An arginine on a β-strand stood out in the binding site, held by two antibody carboxylates and lying beside a tryptophan. It belonged to an ABC-type transport auxiliary lipoprotein component domain-containing protein, the target of a series of antibody Fv variants. All structures and binding effects described here were computed, not measured.

Target: MKRIPAAAAALLLLFAAGCANYRLGSMLPDDVRTVYVPTCRNQTPEPLIEQDVTRAILSQIQMDGSLRVAAEDAADVVLEITLNRFWLDPVAYESGSASTANQYRMSIKASFVLYRHADRSVVAESPSVTGWHDFDFAGDMTSSKAVALRPAAEDLGRRIVSQIVQYWP

Starting Fv: VH: QLQLQESGPGLVKPSETLTLTCTVSGGSISSGSYDWVWIRQPPGKGLEWIGHITSGGTANYNPSLKSRVTVSVDTSKNQFSLKLNSVAATDTALYYCARELDPNTPFALGIWGQGTLVTVSS VL: QSALTQPASVSGSPGQSITISCTGTSSDVAFFHSISWYQQHPGKAPELMIYKVSKRPSGVSDRFSGSKSGNTASLTISGLQAEDEADYYCSSGTEYGEPVFGGGTKLTVL

In silico complex, binder last:
């Protein structure tokens, strides 16, 4: 193993340079680095979920790291999110009962637009992204829903961020 | 008392654009968080979802029709509309508009129009 | 993805109970959301009979019941009557928010 031929070494350097210049799975333009995320607009009948969903989305942006959260006047892009639907699906039942569910799926459907602050040109958008979480009914629907909201919002946030970072204008 | 009524041409020539309107009475499109839906049924065949729209204008479409279909809403006229481009004989069907039963129950269509037959023929 | 699968036809005599099945090929696609059932008489618009697997809208007879086990949903009509003769469709929604209908089942009352 004394020598790599000059052609093989040049090919390895060209391959390494190609990998360094190309980020697999990243679709963000070079001018899209900081994001402002206003509180989600809640168009669902479920009250007070917009703050939890906004917080979950900010957490997922920070975990992903492709974008940095910034104030409105300092951000390259603005991410406007609308929560359109909130519902429960029964997913499992007690044995021998057609009408008594013991597990539900909480679903939150949103739309979003990511646009450049300067000229409002669209970078990414989706009419429909759904986050969800399955939870056990523990005898009180209000408390069972409260436990499920954060995981469902985190799943929604993860899916929104995934679509944004994989989008190529 | 919410009622839906489809209106539009009964006959459309191949390659032309089909436009249908659903008029909502006994309630407001902008009230609540409903999806407003277009469904079709070819003669003697099953139901096919075309697309749906919120009162805010967010639309979603059947992938098999997405390149040819547009759904729109006009809240001031209390109407929503279907536009289907480049029609062919296979687009001959009864066309229904519908609304979800309630905001907490997506995909459950509780209110239907009577349907309007659209025939695509030379 | 394949549609929800229903038998093409079922039959029963007045007073009997019958069951119409609706089977998905993948729970992540066809049965991701709750199941609904529609009744359609000839020349009429479909009517919602069951939603969220087992719930009845106001005005629907308690002879109609729904259930689900695994990838199969069932509509059961007890005390079968002549006016129950119709086409029946199941539906659900995909993870992507797309409504999906079964192919329909013709119920004949003998």

Numbering runs sequentially along each chain, not by an antibody scheme. Binder residues carry VH or VL, and unprefixed residues are the target's. Each variant was made from and compared with the template, the best design up to that point.

VH N60Y/VL S34K replaced a CDR-H2 asparagine that grazed Ser128 and a CDR-L1 serine that hydrogen-bonded to Asp89 through both backbone and side chain. Predicted binding was greatly reduced, and no reliable pose emerged. Despite its complementary charge, lysine may have been too long to substitute for the serine.

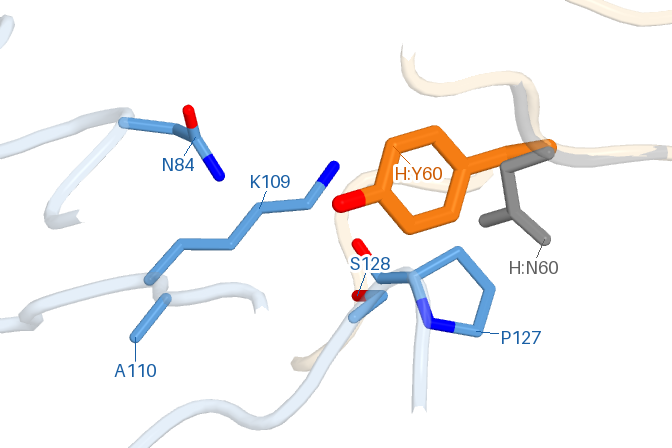
VH N60Y overlaid on the template's pose, with the old side chain gray, the new one orange, and target residues including Lys109, Pro127 and Ser128 blue. Here and below, any dashes link polar atoms that lie close in one sampled model; some don't hold up in repeat predictions, and the text doesn't count them.

VH P106M/VL K52W altered a CDR-H3 proline resting against Arg85 and Trp87 and a CDR-L2 lysine in light contact with Leu88, Pro90 and Tyr93. This variant was expected to be a much weaker binder. It could not be placed with confidence, perhaps because the loop lost rigidity or the indole lacked room.

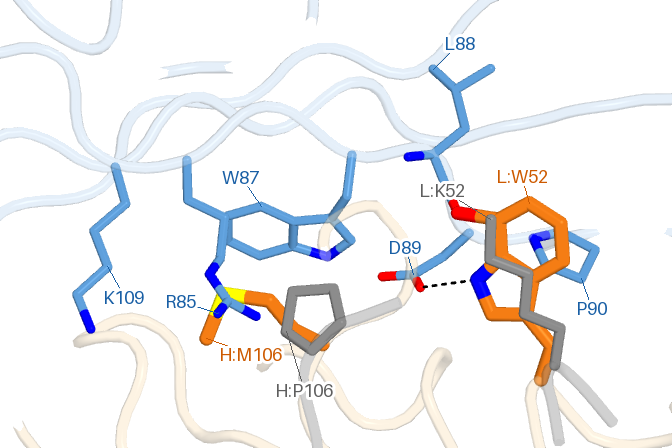
VH P106M/VL K52W with Arg85, Trp87, Leu88 and Pro90.

In VH H52G/F107L, the outgoing rings had brushed Lys109 from CDR-H2 and Trp87 from CDR-H3, respectively. The modelled interface deteriorated severely, leaving the pose uncertain. Such slight contacts hardly explained the loss, although the rings may also have supported their loops.

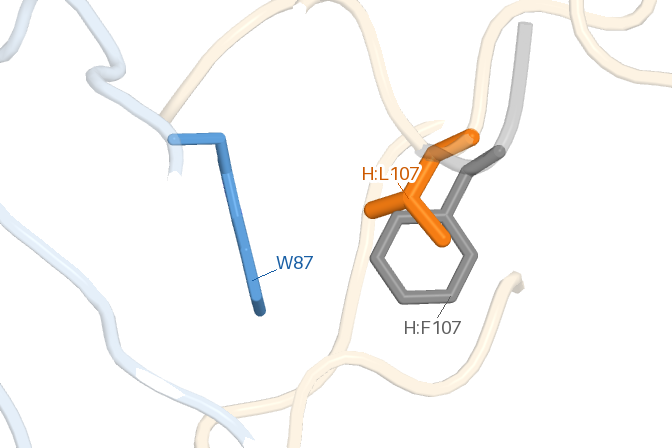
VH F107L beside Trp87.

VH D35E/H52Y lengthened a CDR-H1 acid that formed a salt bridge with Arg85 and exchanged the histidine near Lys109. Predicted binding was greatly improved, and this variant became the template. VH Glu35 paired with both Arg85 and Lys109, while VH Tyr52 hydrogen-bonded to Lys109. Better engagement of the lysine probably helped, though the two contributions could not be separated.

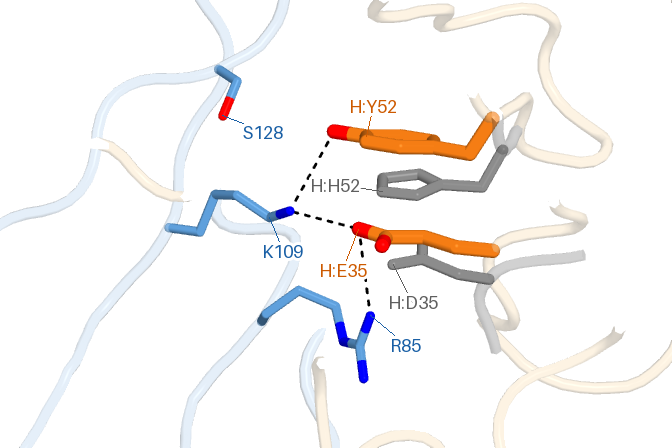
VH D35E/H52Y with Arg85, Lys109 and Ser128.

VH A59T/VL F32D changed a CDR-H2 alanine bordering Pro127 and a CDR-L1 phenylalanine that, in this template, only skimmed Arg105. A large drop in predicted binding followed. The threonine stayed marginal, and the aspartate found no lasting partner despite the nearby arginine. That surface may suit an aromatic ring better than a short acid.

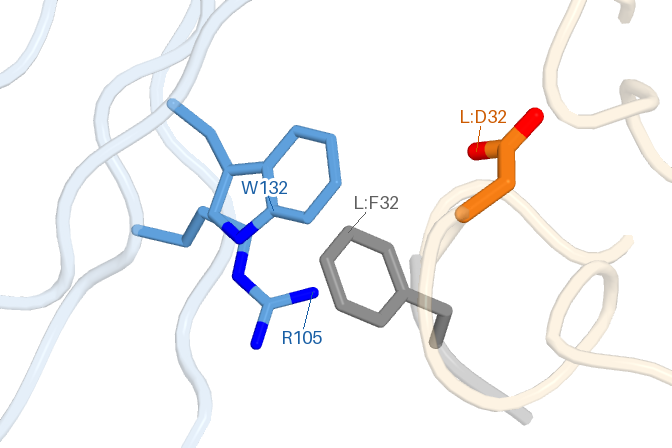
VL F32D near Arg105 and Trp132.

VH E100D/VL S54D shortened the CDR-H3 acid paired with Arg85 and added charge at a CDR-L2 position just touching Ser99. The modelled interface improved, and both mutations joined the template. VH Asp100 kept the salt bridge, and VL Asp54 lightly met Tyr93, Ala98 and Ser99. The shorter acid may have fitted more comfortably, but the contacts revealed no clear cause.

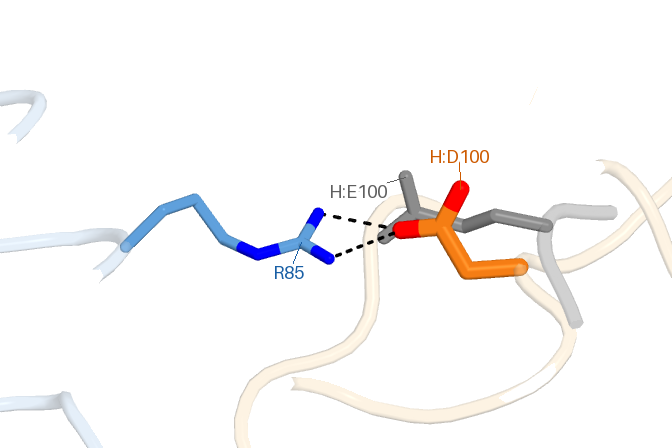
VH E100D beside Arg85.

VH Y52H/VL H33M replaced the tyrosine bonded to Lys109 and a CDR-L1 histidine that lay against Trp87 and Asp89, hydrogen-bonding to the latter. Predicted binding fell sharply. VH His52 made only glancing contact with Lys109, and VL Met33 retained only the packing against Trp87. Losing a hydrogen bond at each position was the likely cost.

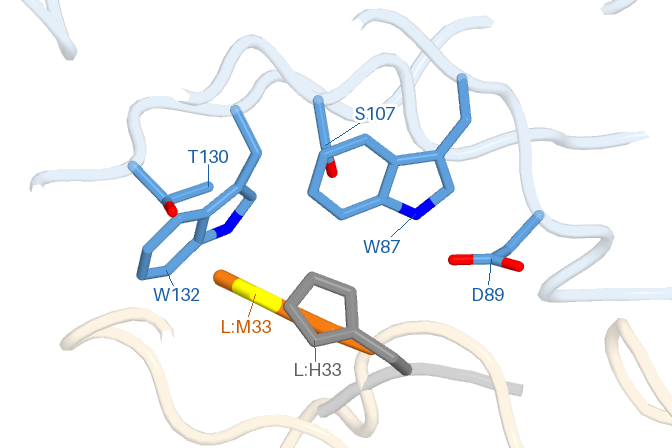
VL H33M with Trp87, Asp89 and Trp132.

VL S34H/V53Y enlarged the serine bonded to Asp89 and a CDR-L2 valine at the edge of Tyr93. The expected result was a far weaker binder. VL His34 still hydrogen-bonded to Asp89, but the backbone bond disappeared, and the tyrosine remained peripheral. VL Phe32 lost its hold on Arg105, which paired with VL Asp28 instead, suggesting that added bulk had rearranged CDR-L1.

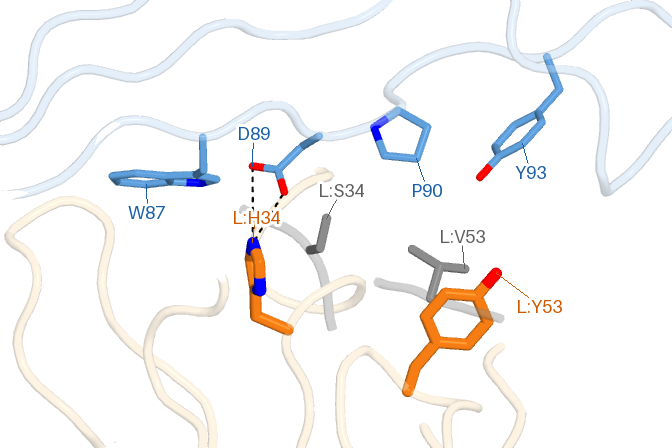
VL S34H/V53Y with Trp87, Asp89, Pro90 and Tyr93.

VH T58Q/VL K55Q substituted glutamine for a CDR-H2 threonine seated on Pro127 and a CDR-L2 lysine without a stable target contact. The modelled interface worsened markedly. VH Gln58 hydrogen-bonded to Ser111, but the pose shifted, and VH Phe107 and VL Phe32 lost their packing against Trp87 and Arg105, respectively. The new bond apparently did not repay those losses.

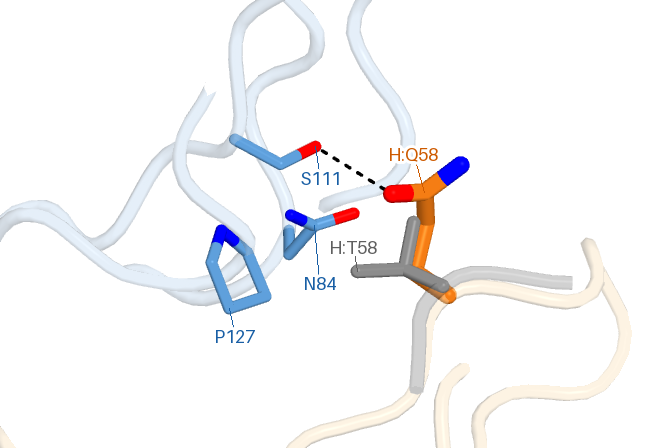
VH T58Q with Asn84, Ser111 and Pro127.

VH A59T/D100E changed the alanine beside Pro127 and restored the longer CDR-H3 acid opposite Arg85. Predicted binding was much reduced. The salt bridge persisted and hydrogen bonds appeared elsewhere, although VL Phe32 no longer packed against Arg105. This fitted a preference for VH Asp100, but the threonine could equally have been responsible.

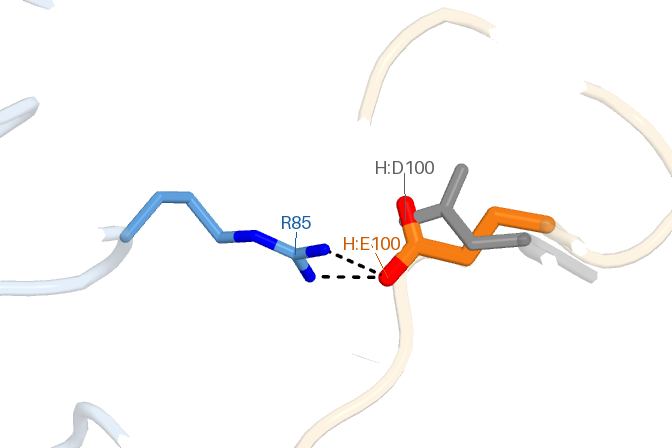
VH D100E beside Arg85.

VH G56E/A59W enlarged two small CDR-H2 residues, a glycine grazing Arg41 and Gln43 and the alanine near Pro127. The modelled interface deteriorated substantially. The glutamate settled against Gln43 and the tryptophan against Pro127, while VH Asn60 met Ser128 and VH Thr58 lost its packing on Pro127. The loop may have needed small residues to keep its shape.

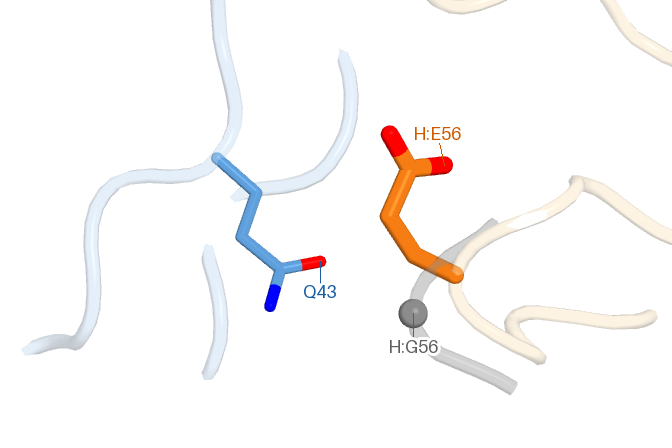
VH G56E beside Gln43.

VH Y52H/VL S34V removed the hydroxyl-bearing residues bonded to Lys109 and Asp89. Far weaker binding was predicted, with no dependable pose. Histidine had engaged Lys109 poorly before, and valine's side chain cannot hydrogen-bond, so both polar contacts plausibly suffered.

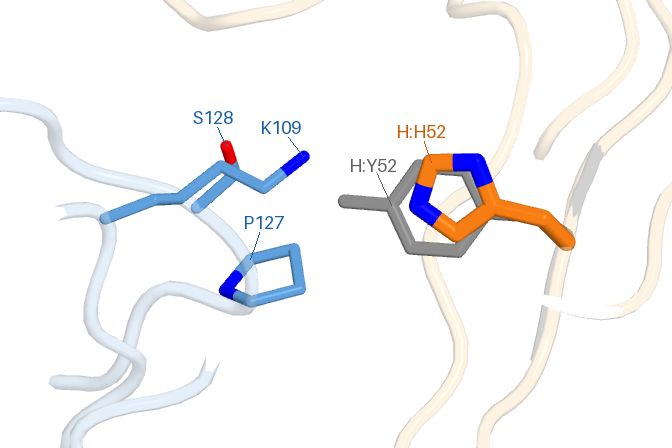
VH Y52H overlaid on the template's pose, with Lys109, Pro127 and Ser128.

VH A59V/D102I put branched hydrophobic residues in place of the alanine by Pro127 and a CDR-H3 aspartate at the fringe of Arg85. Predicted binding dropped steeply, and the Fv's placement became uncertain. The original contacts explained little, though β-branching may have strained either loop.

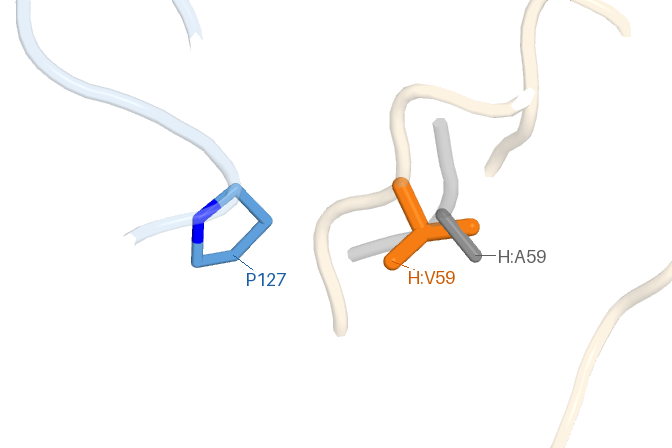
VH A59V overlaid on the template's pose, beside Pro127.

VH E35T/N104L replaced the glutamate bridging Arg85 and Lys109 and a CDR-H3 asparagine loosely adjoining Pro45, Arg85, Phe86 and Trp87. The variant was expected to bind much more weakly and yielded no trustworthy pose. Neutral threonine cannot form salt bridges, a likely cost, though leucine may have contributed.

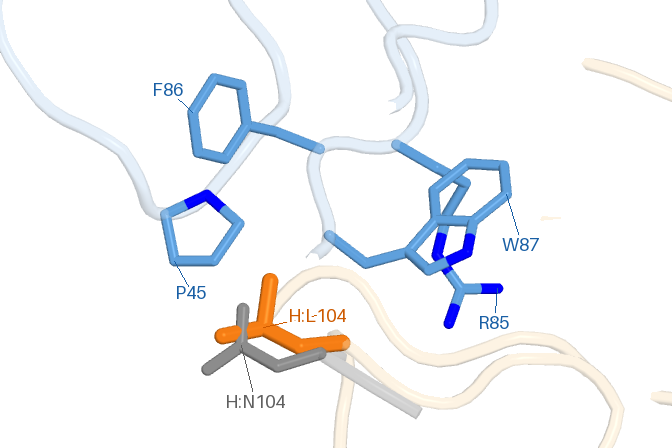
VH N104L overlaid on the template's pose, with Pro45, Arg85, Phe86 and Trp87.

VL S34V/D54S altered the serine holding Asp89 and the aspartate near Tyr93, Ala98 and Ser99. Predicted binding was severely reduced, and the pose was unresolved. Every variant lacking VL Ser34 had fared poorly, which implicated its small polar side chain, although it was never mutated alone.

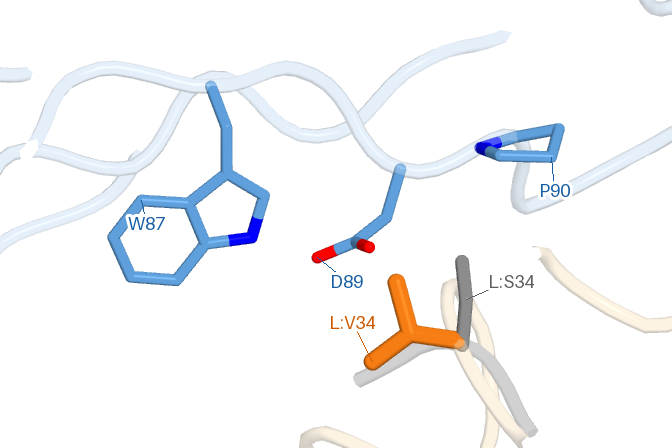
VL S34V overlaid on the template's pose, with Trp87, Asp89 and Pro90.

VH E35D/A59P shortened the acid that lay along Arg85 and paired with it and Lys109, and put proline in place of the alanine near Pro127. The modelled interface deteriorated greatly. Both salt bridges survived, but the acid's packing against Arg85 did not. VL Phe32 also lost its packing on Arg105, and VL Ser34 its backbone bond to Asp89. Either the shorter acid or proline's backbone constraint may have disturbed the wider fit.

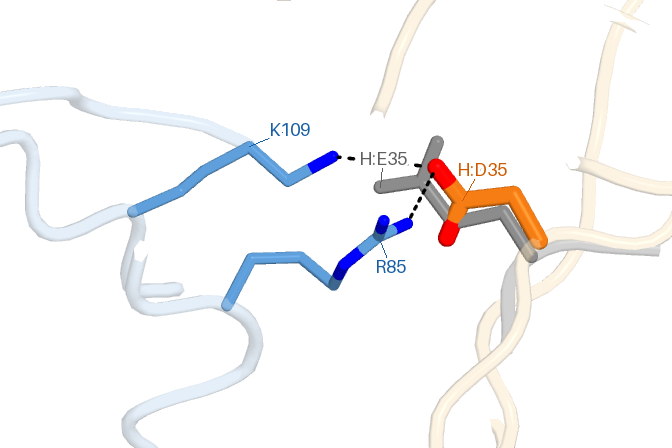
VH E35D with Arg85 and Lys109.

The best design overall carried VH D35E/H52Y/E100D and VL S54D, and was expected to be a much stronger binder than the starting Fv.

Final Fv: VH: QLQLQESGPGLVKPSETLTLTCTVSGGSISSGSYEWVWIRQPPGKGLEWIGYITSGGTANYNPSLKSRVTVSVDTSKNQFSLKLNSVAATDTALYYCARDLDPNTPFALGIWGQGTLVTVSS VL: QSALTQPASVSGSPGQSITISCTGTSSDVAFFHSISWYQQHPGKAPELMIYKVDKRPSGVSDRFSGSKSGNTASLTISGLQAEDEADYYCSSGTEYGEPVFGGGTKLTVL

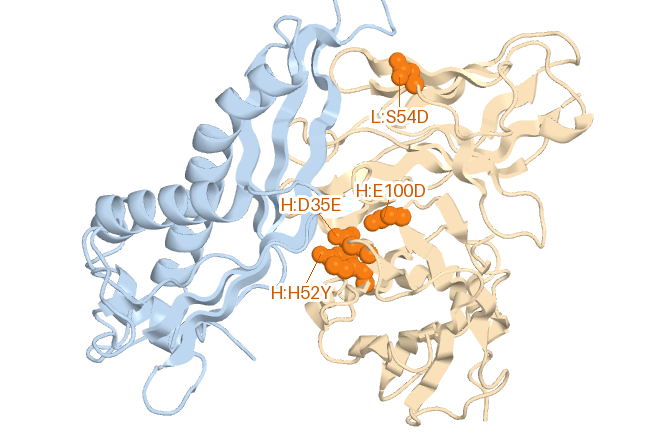
The final complex, with the target pale blue, the binder pale orange and the side chains that differ from the start as orange spheres.

The predictions favored acids facing the target's basic pair: VH Glu35 against Arg85 and Lys109, and VH Asp100 against Arg85, with VH Tyr52 hydrogen-bonding to Lys109. Asp89 was best served by the hydrogen-bonding side chains of VL His33 and the small VL Ser34. Packing surrounded these polar contacts, with VH Pro106 and VH Phe107 on Trp87, aromatic VL Phe32 on Arg105 and Trp132, and compact VH Thr58 on Pro127.

Because mutations came in pairs, the preference at any single position remained an inference. With that limit, the predictions argued against enlarging VL Ser34 or the small CDR-H2 residues VH Gly56, VH Thr58 and VH Ala59, neutralizing the acids near Arg85, or giving up the interface's rings, even where new contacts appeared in exchange.